# Editing a minibinder against an Anaerostipes alpha/beta hydrolase

The target is an alpha/beta hydrolase from Anaerostipes, or possibly one domain of it: MKKEKIILKNDQESRTIYGSVWVPEGKPVAVLQLIHGMTEYIDRYDEFATYFTNLGYLVCGFDLESHGRAAHQEIHGLYIDHWNNLIEDVELFRSEMHHRYPEIPYVMLGFSLGSFILRSHQCIYPEAADKLIYVGTGQPKRNELKFAHWLISVLCKKDNKPSELVKKTCF

The starting design is a minibinder of 75 residues: EPKVEVVFIIFSADGVGDYELMAREDAKIHNARRVVVIVVNFKSGSITTYDFDSKTGKVKTTFYKNKEDFARANQ

Backbone model:
């Protein structure tokens, strides 16, 4: 197993994406992109990533805006613009990794905040991944589940911009 | 035609929730071939899976009393 850094530039937004890649021995069986949670950074998942890399997965991910190596970058604009930037960064990273490994399945896994980001990403890019894994932290009640599903259905429209209510429900 | 596969992993103190409904509704939202909701009861160590298959339209529910039973059944 070999661990590498990857740096991507979003030139239109003047942002730098700081990623990590865990490369398995031999040919990867799939790409597994991780989306970390609030107050985390991608390298906190080193043990998790090593486990799946030993199973033949190419594991990867990046530090979300304002997290880890990306914490020093200034953030400007409205809160909703920052949310859209998170989703765009996820797609920029996904697209690059898919370009590097185009012939194998692409699996995306979101933890806590990352699972909400992944749900929003899926609404905008429904064909991006072959498998989606959402790791939640709560006990869903029937009303909470129905409310969250209703909100995701609404957010799968042209102006898919999450509200504060969606964020409270998913966290 | 290929449809996405979706997995939910949920850690719960009591395993309470309508996870069959969750599997069915997320299958519609994702236009998914399969949705699996895995509920891990962190107090008992038990695992319950809710496996929705779009071809049958049914949810297969399986209970495992611990992680060892889960691993053995899924080798």
């Amino acid at each position: 197993m070999k661990k590498e850094k990857i740096i991507l530039k979003n030139d239109q937004e003047s942002r730098t994406i700081y990623g990590s890649v865990w490369v398995p021995e031999g040919k990867p069986v799939a790409v597994l992109q991780l989306i970390h949670g609030m107050t985390e950074y991608i390298d906190r998942y080193d043990e998790f990533a090593t486990y799946f890399t030993n199973l033949g997965y190419l594991v990867c991910g990046f530090d979300l805006e304002s997290h880890g190596r990306a914490a020093h970058q200034e953030i400007h604009g409205l809160y909703i613009d920052h949310w859209n930037n998170l989703i765009e960064d996820v797609e920029l990273f996904r697209s690059e990794m898919h370009h590097r490994y185009p012939e194998i399945p692409y699996v995306m896994l979101g933890f806590s905040l990352g699972s909400f980001i992944l749900r929003s990403h899926q609404c905008i890019y429904p064909e991006a991944a072959d498998k989606l894994i959402y790791v939640g932290t709560g006990q869903p009640k029937r009303n909470e589940l129905k409310f969250a599903h209703w909100l995701i259905s609404v957010l799968c429209k042209k102006d898919n911009k999450p509200s504060e209510l969606v964020k409270k429900t998913c966290f | 035609e290929p449809k996405v596969e979706v997995v939910f992993i949920i850690f719960s103190a009591d395993g309470v929730g309508d996870y069959e409904l969750m599997a069915r509704e997320d299958a519609k939202i994702h236009n998914a071939r399969r949705v699996v909701v895995i509920v891990v009861n962190f107090k008992s160590g038990s695992i319950t899976t809710y496996d929705f298959d779009s071809k049958t339209g049914k949810v297969k529910t399986t209970f495992y009393k611990n992680k060892e039973d889960f691993a053995r059944a899924n080798q």

The site centres on a target strand running from Lys131 to Val135. The binder lays its first strand alongside, with Glu5, Val7 and Ile9 making backbone hydrogen bonds to the target's Asp130, Leu132, Tyr134 and Gly136. Nearby lie the target's helical residues Arg119 and Gln122, and a largely hydrophobic helical stretch from Glu144 to Leu155.

All structures and binding effects described here are computed predictions, not measurements. Each mutant is made from, and compared with, the best design so far, which I call the incumbent. Residues numbered above 100 are always the target's, and the rest are the binder's.

## Alanine 13 to proline and phenylalanine 42 to tyrosine

Both positions sit in binder loops, and neither original residue keeps steady contact with the target. With this pair of edits, predicted binding improves, and the mutant becomes the incumbent.

The binder shifts its pose and Tyr42 grazes the target's Glu144, while Pro13 makes no lasting contact. Proline may stiffen its loop, and the tyrosine hydroxyl may suit a polar neighbour, but the edits arrive together and neither can take the credit.

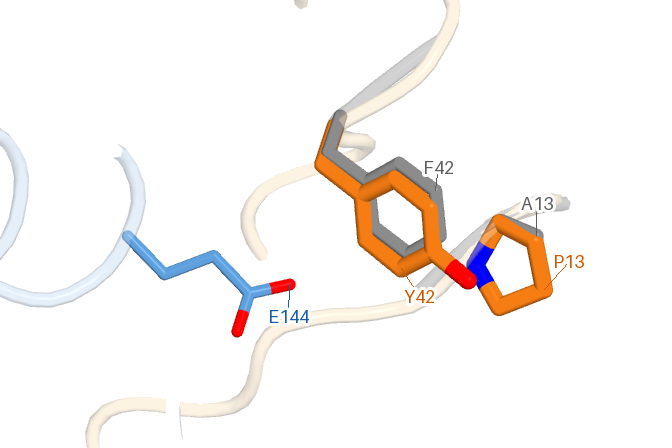
Alanine 13 to proline and phenylalanine 42 to tyrosine near target Glu144, with the old binder laid onto the new pose, old side chains gray, new ones orange and target residues blue. Only one of the repeated predictions is pictured each time, with dashes for its possible hydrogen bonds; the text goes by what most predictions agree on, which may be fewer bonds.

## Alanine 71 to leucine and asparagine 74 to methionine

In the binder's second helix, Ala71 lightly touches the target's Trp150, and Asn74 brushes Val154. For this variant, binding to the target probably deteriorates, so the incumbent stays.

Leu71 does settle against Trp150, but Met74 finds no steady partner. The pose moves, bringing Tyr42 against Glu144 and taking Val7 off Ile133. Added bulk on the helix may disturb the fit along the strand, though I cannot say which edit is responsible.

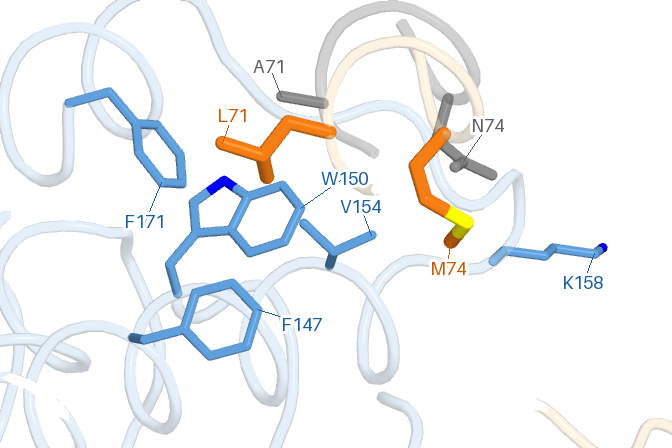
Alanine 71 to leucine and asparagine 74 to methionine, with target Phe147, Trp150, Val154, Lys158 and Phe171.

## Lysine 3 to glutamate

Lys3 lies in the loop before the binder's first strand, without a steady target partner. The model suggests that this edit leaves affinity far lower than before, and it is discarded.

Glu3 has no steady partner either, so the contacts do not explain the loss. Charge reversal could act at a distance, but that is conjecture.

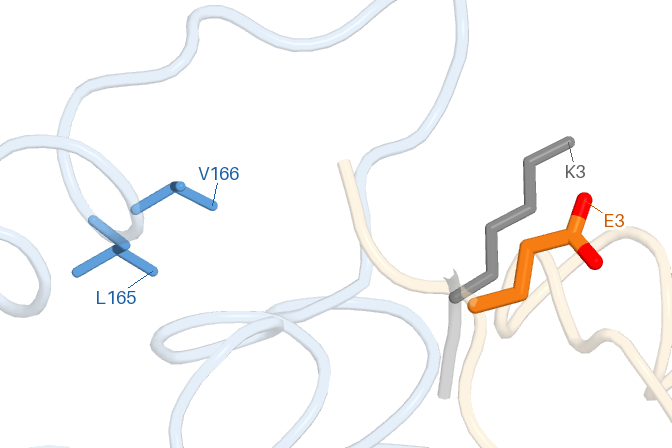
Lysine 3 to glutamate, with target Leu165 and Val166.

## Aspartate 26 to glutamate

Asp26, on the binder's first helix, forms a salt bridge with the target's Arg119. There is reason to expect that this edit makes binding stronger, and it is carried forward.

Glu26 makes the same salt bridge. Its extra methylene presumably lets the carboxylate meet the arginine with better geometry.

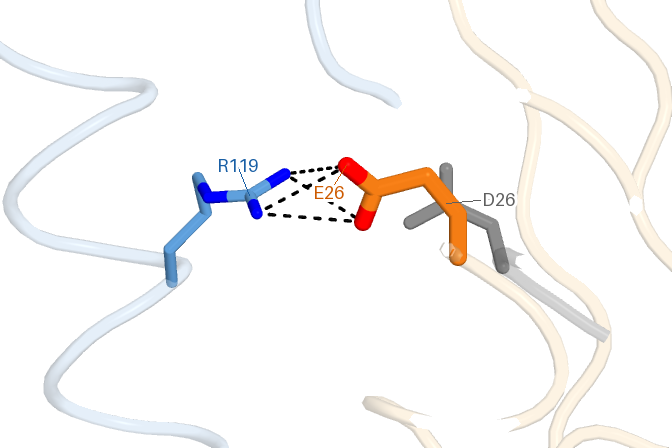
Aspartate 26 to glutamate, with target Arg119.

## Alanine 71 to glycine

The methyl group of Ala71 just reaches from the second helix to the target's Trp150. Probably, removing it leaves the binder holding the target about as tightly. The incumbent keeps alanine.

Gly71 has no steady contact, which suggests that the light touch on the tryptophan is worth little.

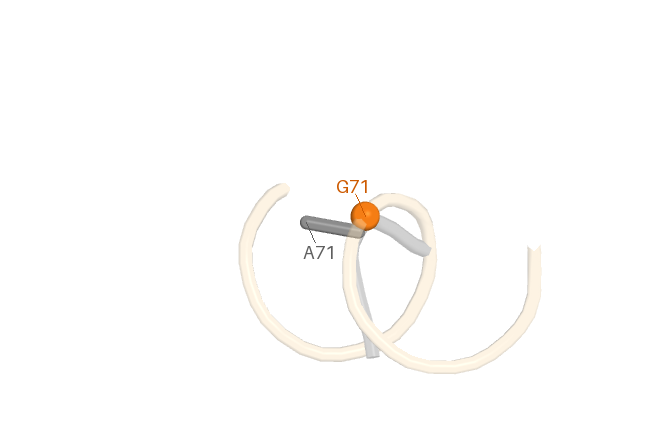
Alanine 71 to glycine, with the old binder laid onto the new pose and no target residue near enough to draw.

## Asparagine 74 to serine

In the current incumbent, Asn74 of the second helix makes a backbone hydrogen bond to the target's Ser163 and rests against Leu165. Serine likely makes the binder neither tighter nor looser, and is not adopted.

Ser74 gives up those contacts and only skims Val154. This end of the helix changes partners between models, so I doubt that it anchors anything.

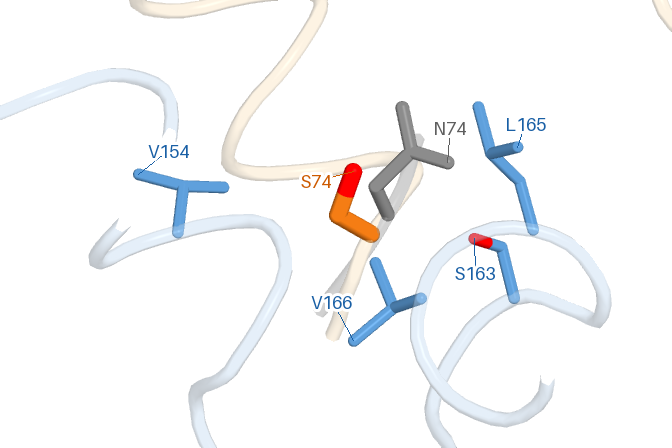
Asparagine 74 to serine, with target Val154, Ser163, Leu165 and Val166.

## Isoleucine 9 to alanine

Ile9, in the first strand, hydrogen-bonds through its backbone to the target's Tyr134 and Gly136, and its side chain nestles against Val135, Leu151 and Ile152. With alanine here, predicted binding suffers, so isoleucine stays.

Ala9 keeps the backbone bonds and Val135, but loses Leu151 and Ile152 as the pose shifts. A methyl group is probably too short to bridge the target's strand and helix.

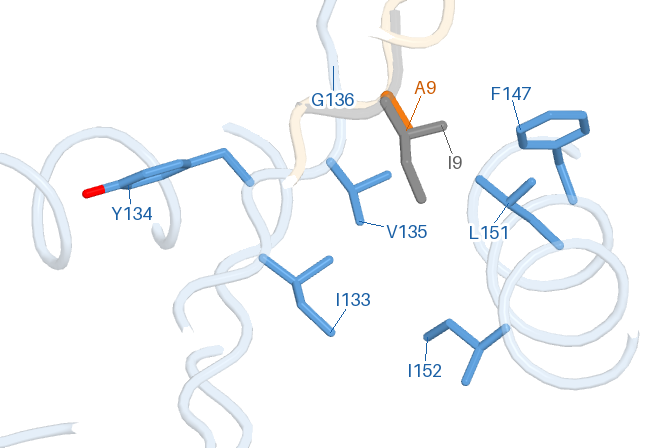
Isoleucine 9 to alanine, with target Ile133, Tyr134, Val135, Gly136, Phe147, Leu151 and Ile152.

## Glutamate 5 to glutamine and valine 40 to methionine

Glu5, in the first strand, pairs its backbone with the target's Asp130 and Leu132 and forms a salt bridge to Lys131. Val40, in the second strand, leans on Phe147. For this double mutant, binding probably weakens, and neither edit is kept.

Gln5 preserves the backbone pairing but, being neutral, loses the salt bridge. Met40 has no steady hold on the target. Either loss could account for the result.

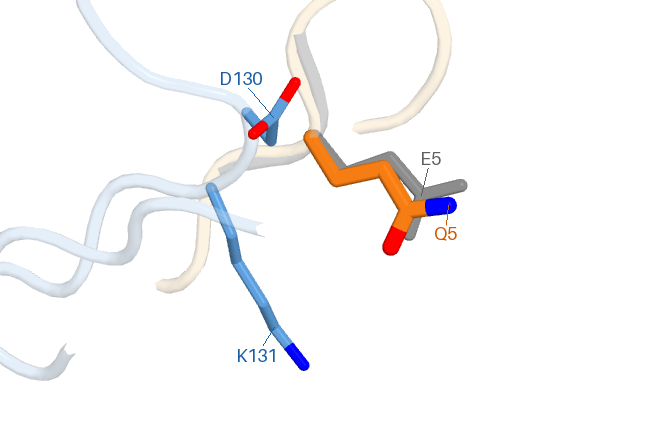
Glutamate 5 to glutamine near target Asp130 and Lys131, with the old binder laid onto the new pose.

## Glutamate 26 to tyrosine

Glu26 supplies the first helix's salt bridge to the target's Arg119. The model suggests that tyrosine leaves affinity much lower than before, so glutamate remains.

Tyr26 lies against the target's Tyr134 and hydrogen-bonds to it. However, the salt bridge is gone, the pose shifts, and the binder's His30 no longer packs against Tyr134. The ring seems both to sacrifice the charge pair and to intrude on the histidine's partner.

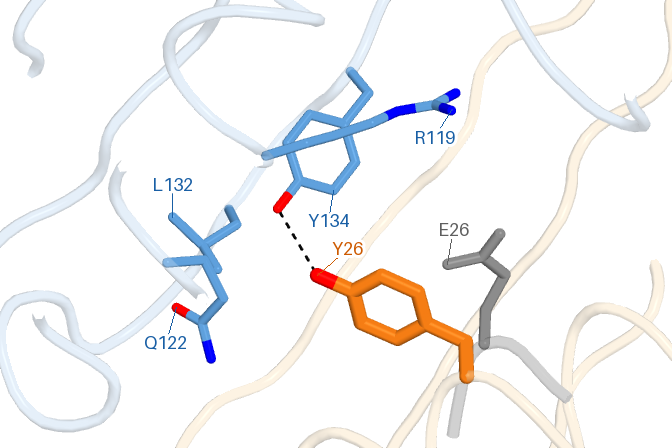
Glutamate 26 to tyrosine, with target Arg119, Gln122, Leu132 and Tyr134.

## Isoleucine 9 to leucine

Ile9 reaches from the paired strand to the target's Val135, Leu151 and Ile152. There is reason to expect that its isomer makes binding weaker, and the incumbent is unchanged.

Like alanine, Leu9 retains the backbone bonds and Val135 but misses Leu151 and Ile152 in a shifted pose. Hydrophobic volume alone appears insufficient. Isoleucine branches at the beta carbon, which favours strands and may aim the side chain at the target helix.

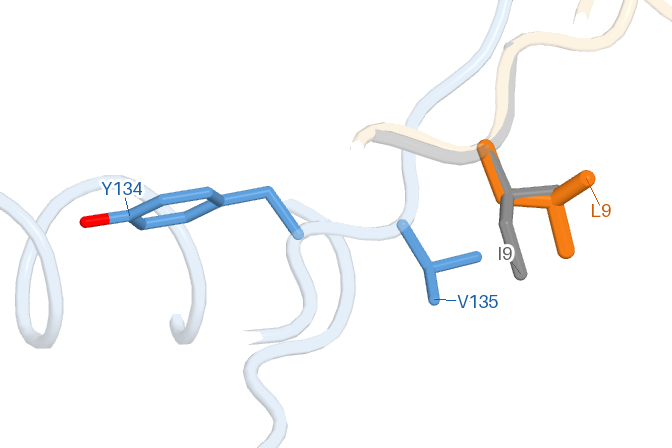
Isoleucine 9 to leucine near target Tyr134 and Val135, with the old binder laid onto the new pose.

## Isoleucine 29 to aspartate

Ile29, on the first helix, makes only glancing contact with the target's Arg119. Probably, aspartate leaves the binder holding the target more tightly, and this mutant becomes the incumbent.

Asp29 brushes Arg119 and Gln122, and the neighbouring His30 now packs against Arg119. No new salt bridge appears, but a negative charge plausibly suits this polar, positive patch better than a hydrocarbon does.

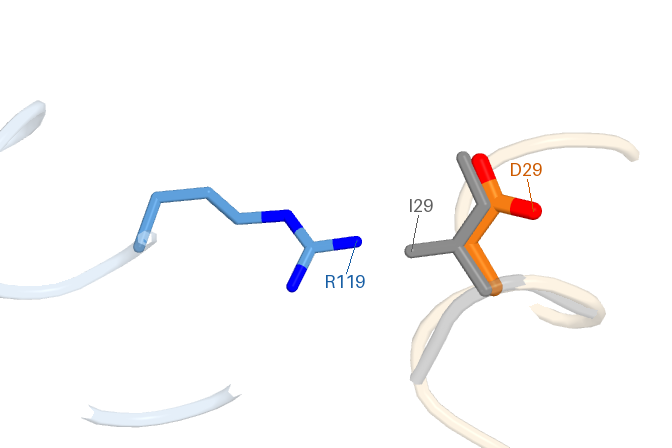
Isoleucine 29 to aspartate, with target Arg119.

## Phenylalanine 11 to proline

Phe11, in the first strand, lies against the target's Glu144, Phe147 and Ala148. Proline likely makes the binder neither tighter nor looser than the incumbent, which keeps phenylalanine.

The pose shifts, and Pro11 sits against Gly136 instead. The new fit may compensate for the lost ring, though the contacts do not really explain why so drastic an edit is tolerated.

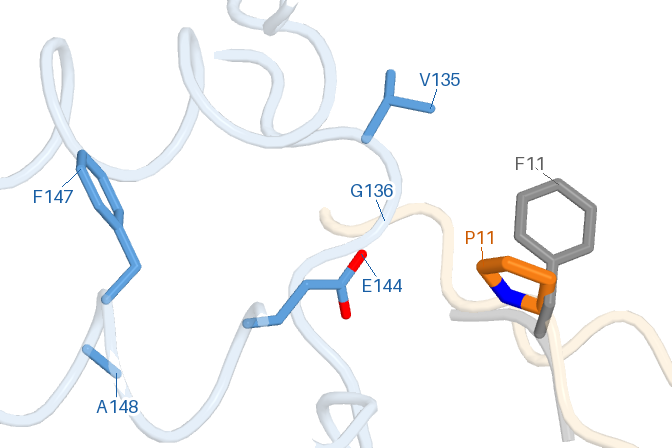
Phenylalanine 11 to proline, with target Val135, Gly136, Glu144, Phe147 and Ala148.

## Phenylalanine 8 to tyrosine

Phe8 extends from the first strand to rest on the target's Tyr134. Predicted binding is essentially unaffected by this edit, and it is not taken up.

Tyr8 meets Tyr134 too. The ring presumably does the work, while the hydroxyl finds no target partner.

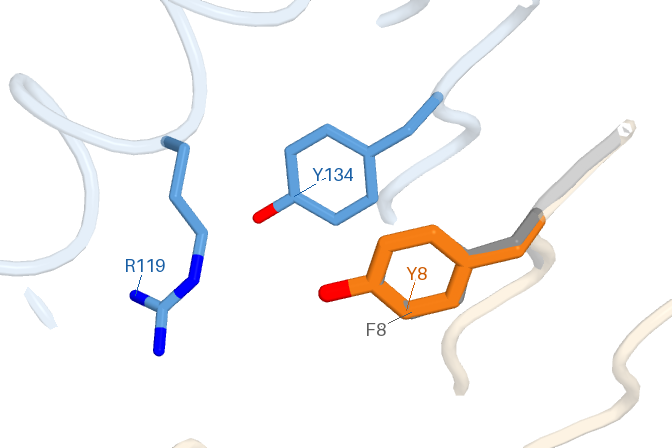
Phenylalanine 8 to tyrosine, with target Arg119 and Tyr134.

## Histidine 30 to phenylalanine

His30, on the first helix, fits against the target's Arg119, Gln122 and Tyr134, and hydrogen-bonds to that tyrosine. For the phenylalanine variant, binding probably deteriorates severely, so histidine stays.

Phe30 keeps those neighbours and adds Leu132, and Glu5 gains a salt bridge to Lys131. But a phenyl ring cannot make the histidine's hydrogen bond. I infer that this partly polar spot needs a polar ring, and that extra packing is a poor substitute.

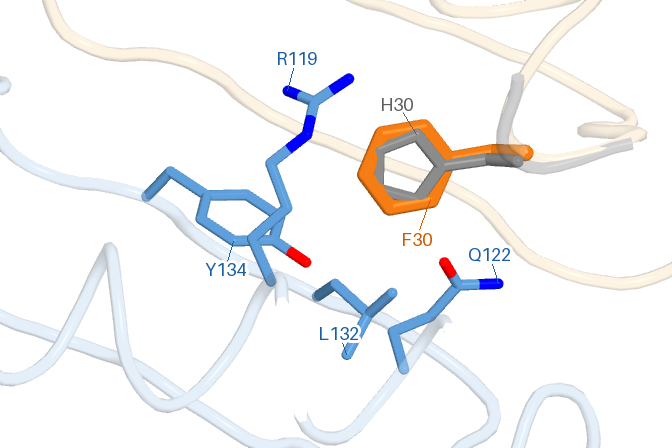
Histidine 30 to phenylalanine, with target Arg119, Gln122, Leu132 and Tyr134.

## Aspartate 29 to glutamate

Asp29 sits on the first helix, lightly touching the target's Arg119 and Gln122. The model suggests that glutamate leaves affinity about where it was, and aspartate is retained.

Glu29 only grazes Gln122, while Glu5 comes to lie against Lys131. That either acid serves fits a general electrostatic effect with little demand on geometry.

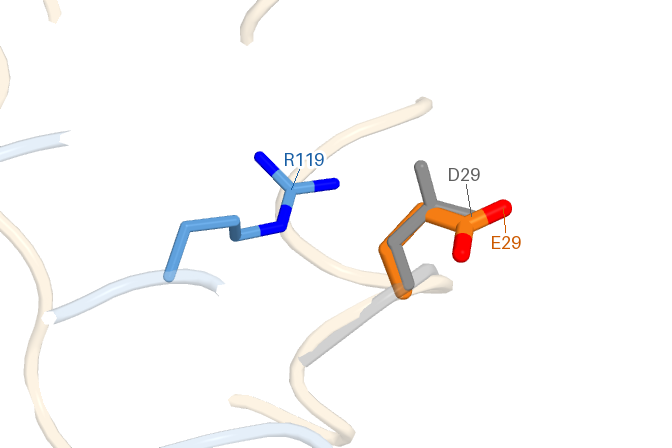
Aspartate 29 to glutamate, with target Arg119.

## Valine 7 to isoleucine and lysine 67 to glutamine

Val7, in the first strand, pairs its backbone with the target's Leu132 and Tyr134 and touches Ile133. Lys67, in the second helix, lies along Phe147 and Trp150. There is reason to expect that these edits together make binding neither stronger nor weaker, and the incumbent stands.

Ile7, also beta-branched, reproduces the valine's contacts, whereas Gln67 loses steady touch with the target. Both edits may be harmless, or their effects may cancel.

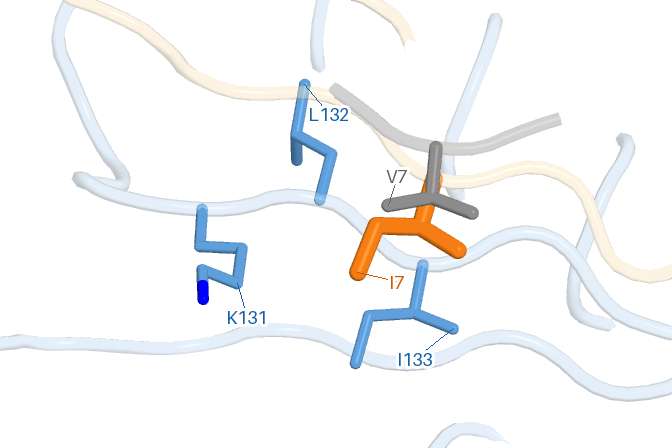
Valine 7 to isoleucine, with target Lys131, Leu132 and Ile133.

## The final design

The best design overall combines alanine 13 to proline, aspartate 26 to glutamate, isoleucine 29 to aspartate and phenylalanine 42 to tyrosine: EPKVEVVFIIFSPDGVGDYELMAREEAKDHNARRVVVIVVNYKSGSITTYDFDSKTGKVKTTFYKNKEDFARANQ

It is predicted to bind far better than the starting design, and its interface is modelled with confidence. The original strand pairing survives, while the binder's Phe11, Ile38, Val40, Ile47, Lys67, Phe70 and Ala71 cover the target helix around Phe147, Trp150 and Leu151.

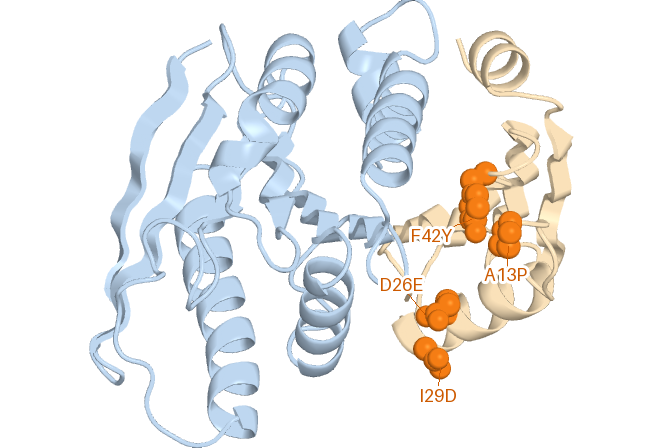
The whole final complex, with the target pale blue, the binder pale orange and side chains that differ from the start as orange spheres.

## What this target wants

The predictions favour a binder strand that pairs through positions 5, 7 and 9 with the target backbone from Asp130 to Gly136. Position 9 does best with isoleucine, which reaches the target helix where alanine and leucine do not. Valine, and probably isoleucine, suits position 7, and either phenylalanine or tyrosine at position 8 serves against Tyr134.

Around the target's Arg119, Gln122 and Tyr134, they favour polar chemistry: glutamate at binder position 26, either acid at 29, and a hydrogen-bonding histidine at 30. The edits to avoid most are tyrosine at 26, phenylalanine at 30 and, for unexplained reasons, glutamate at 3.

On evidence from paired edits only, the predictions also favour Pro13 with Tyr42, and keeping Glu5 with Val40. Positions 71 and 74 each tolerate a smaller side chain, but enlarging both together is predicted to weaken binding.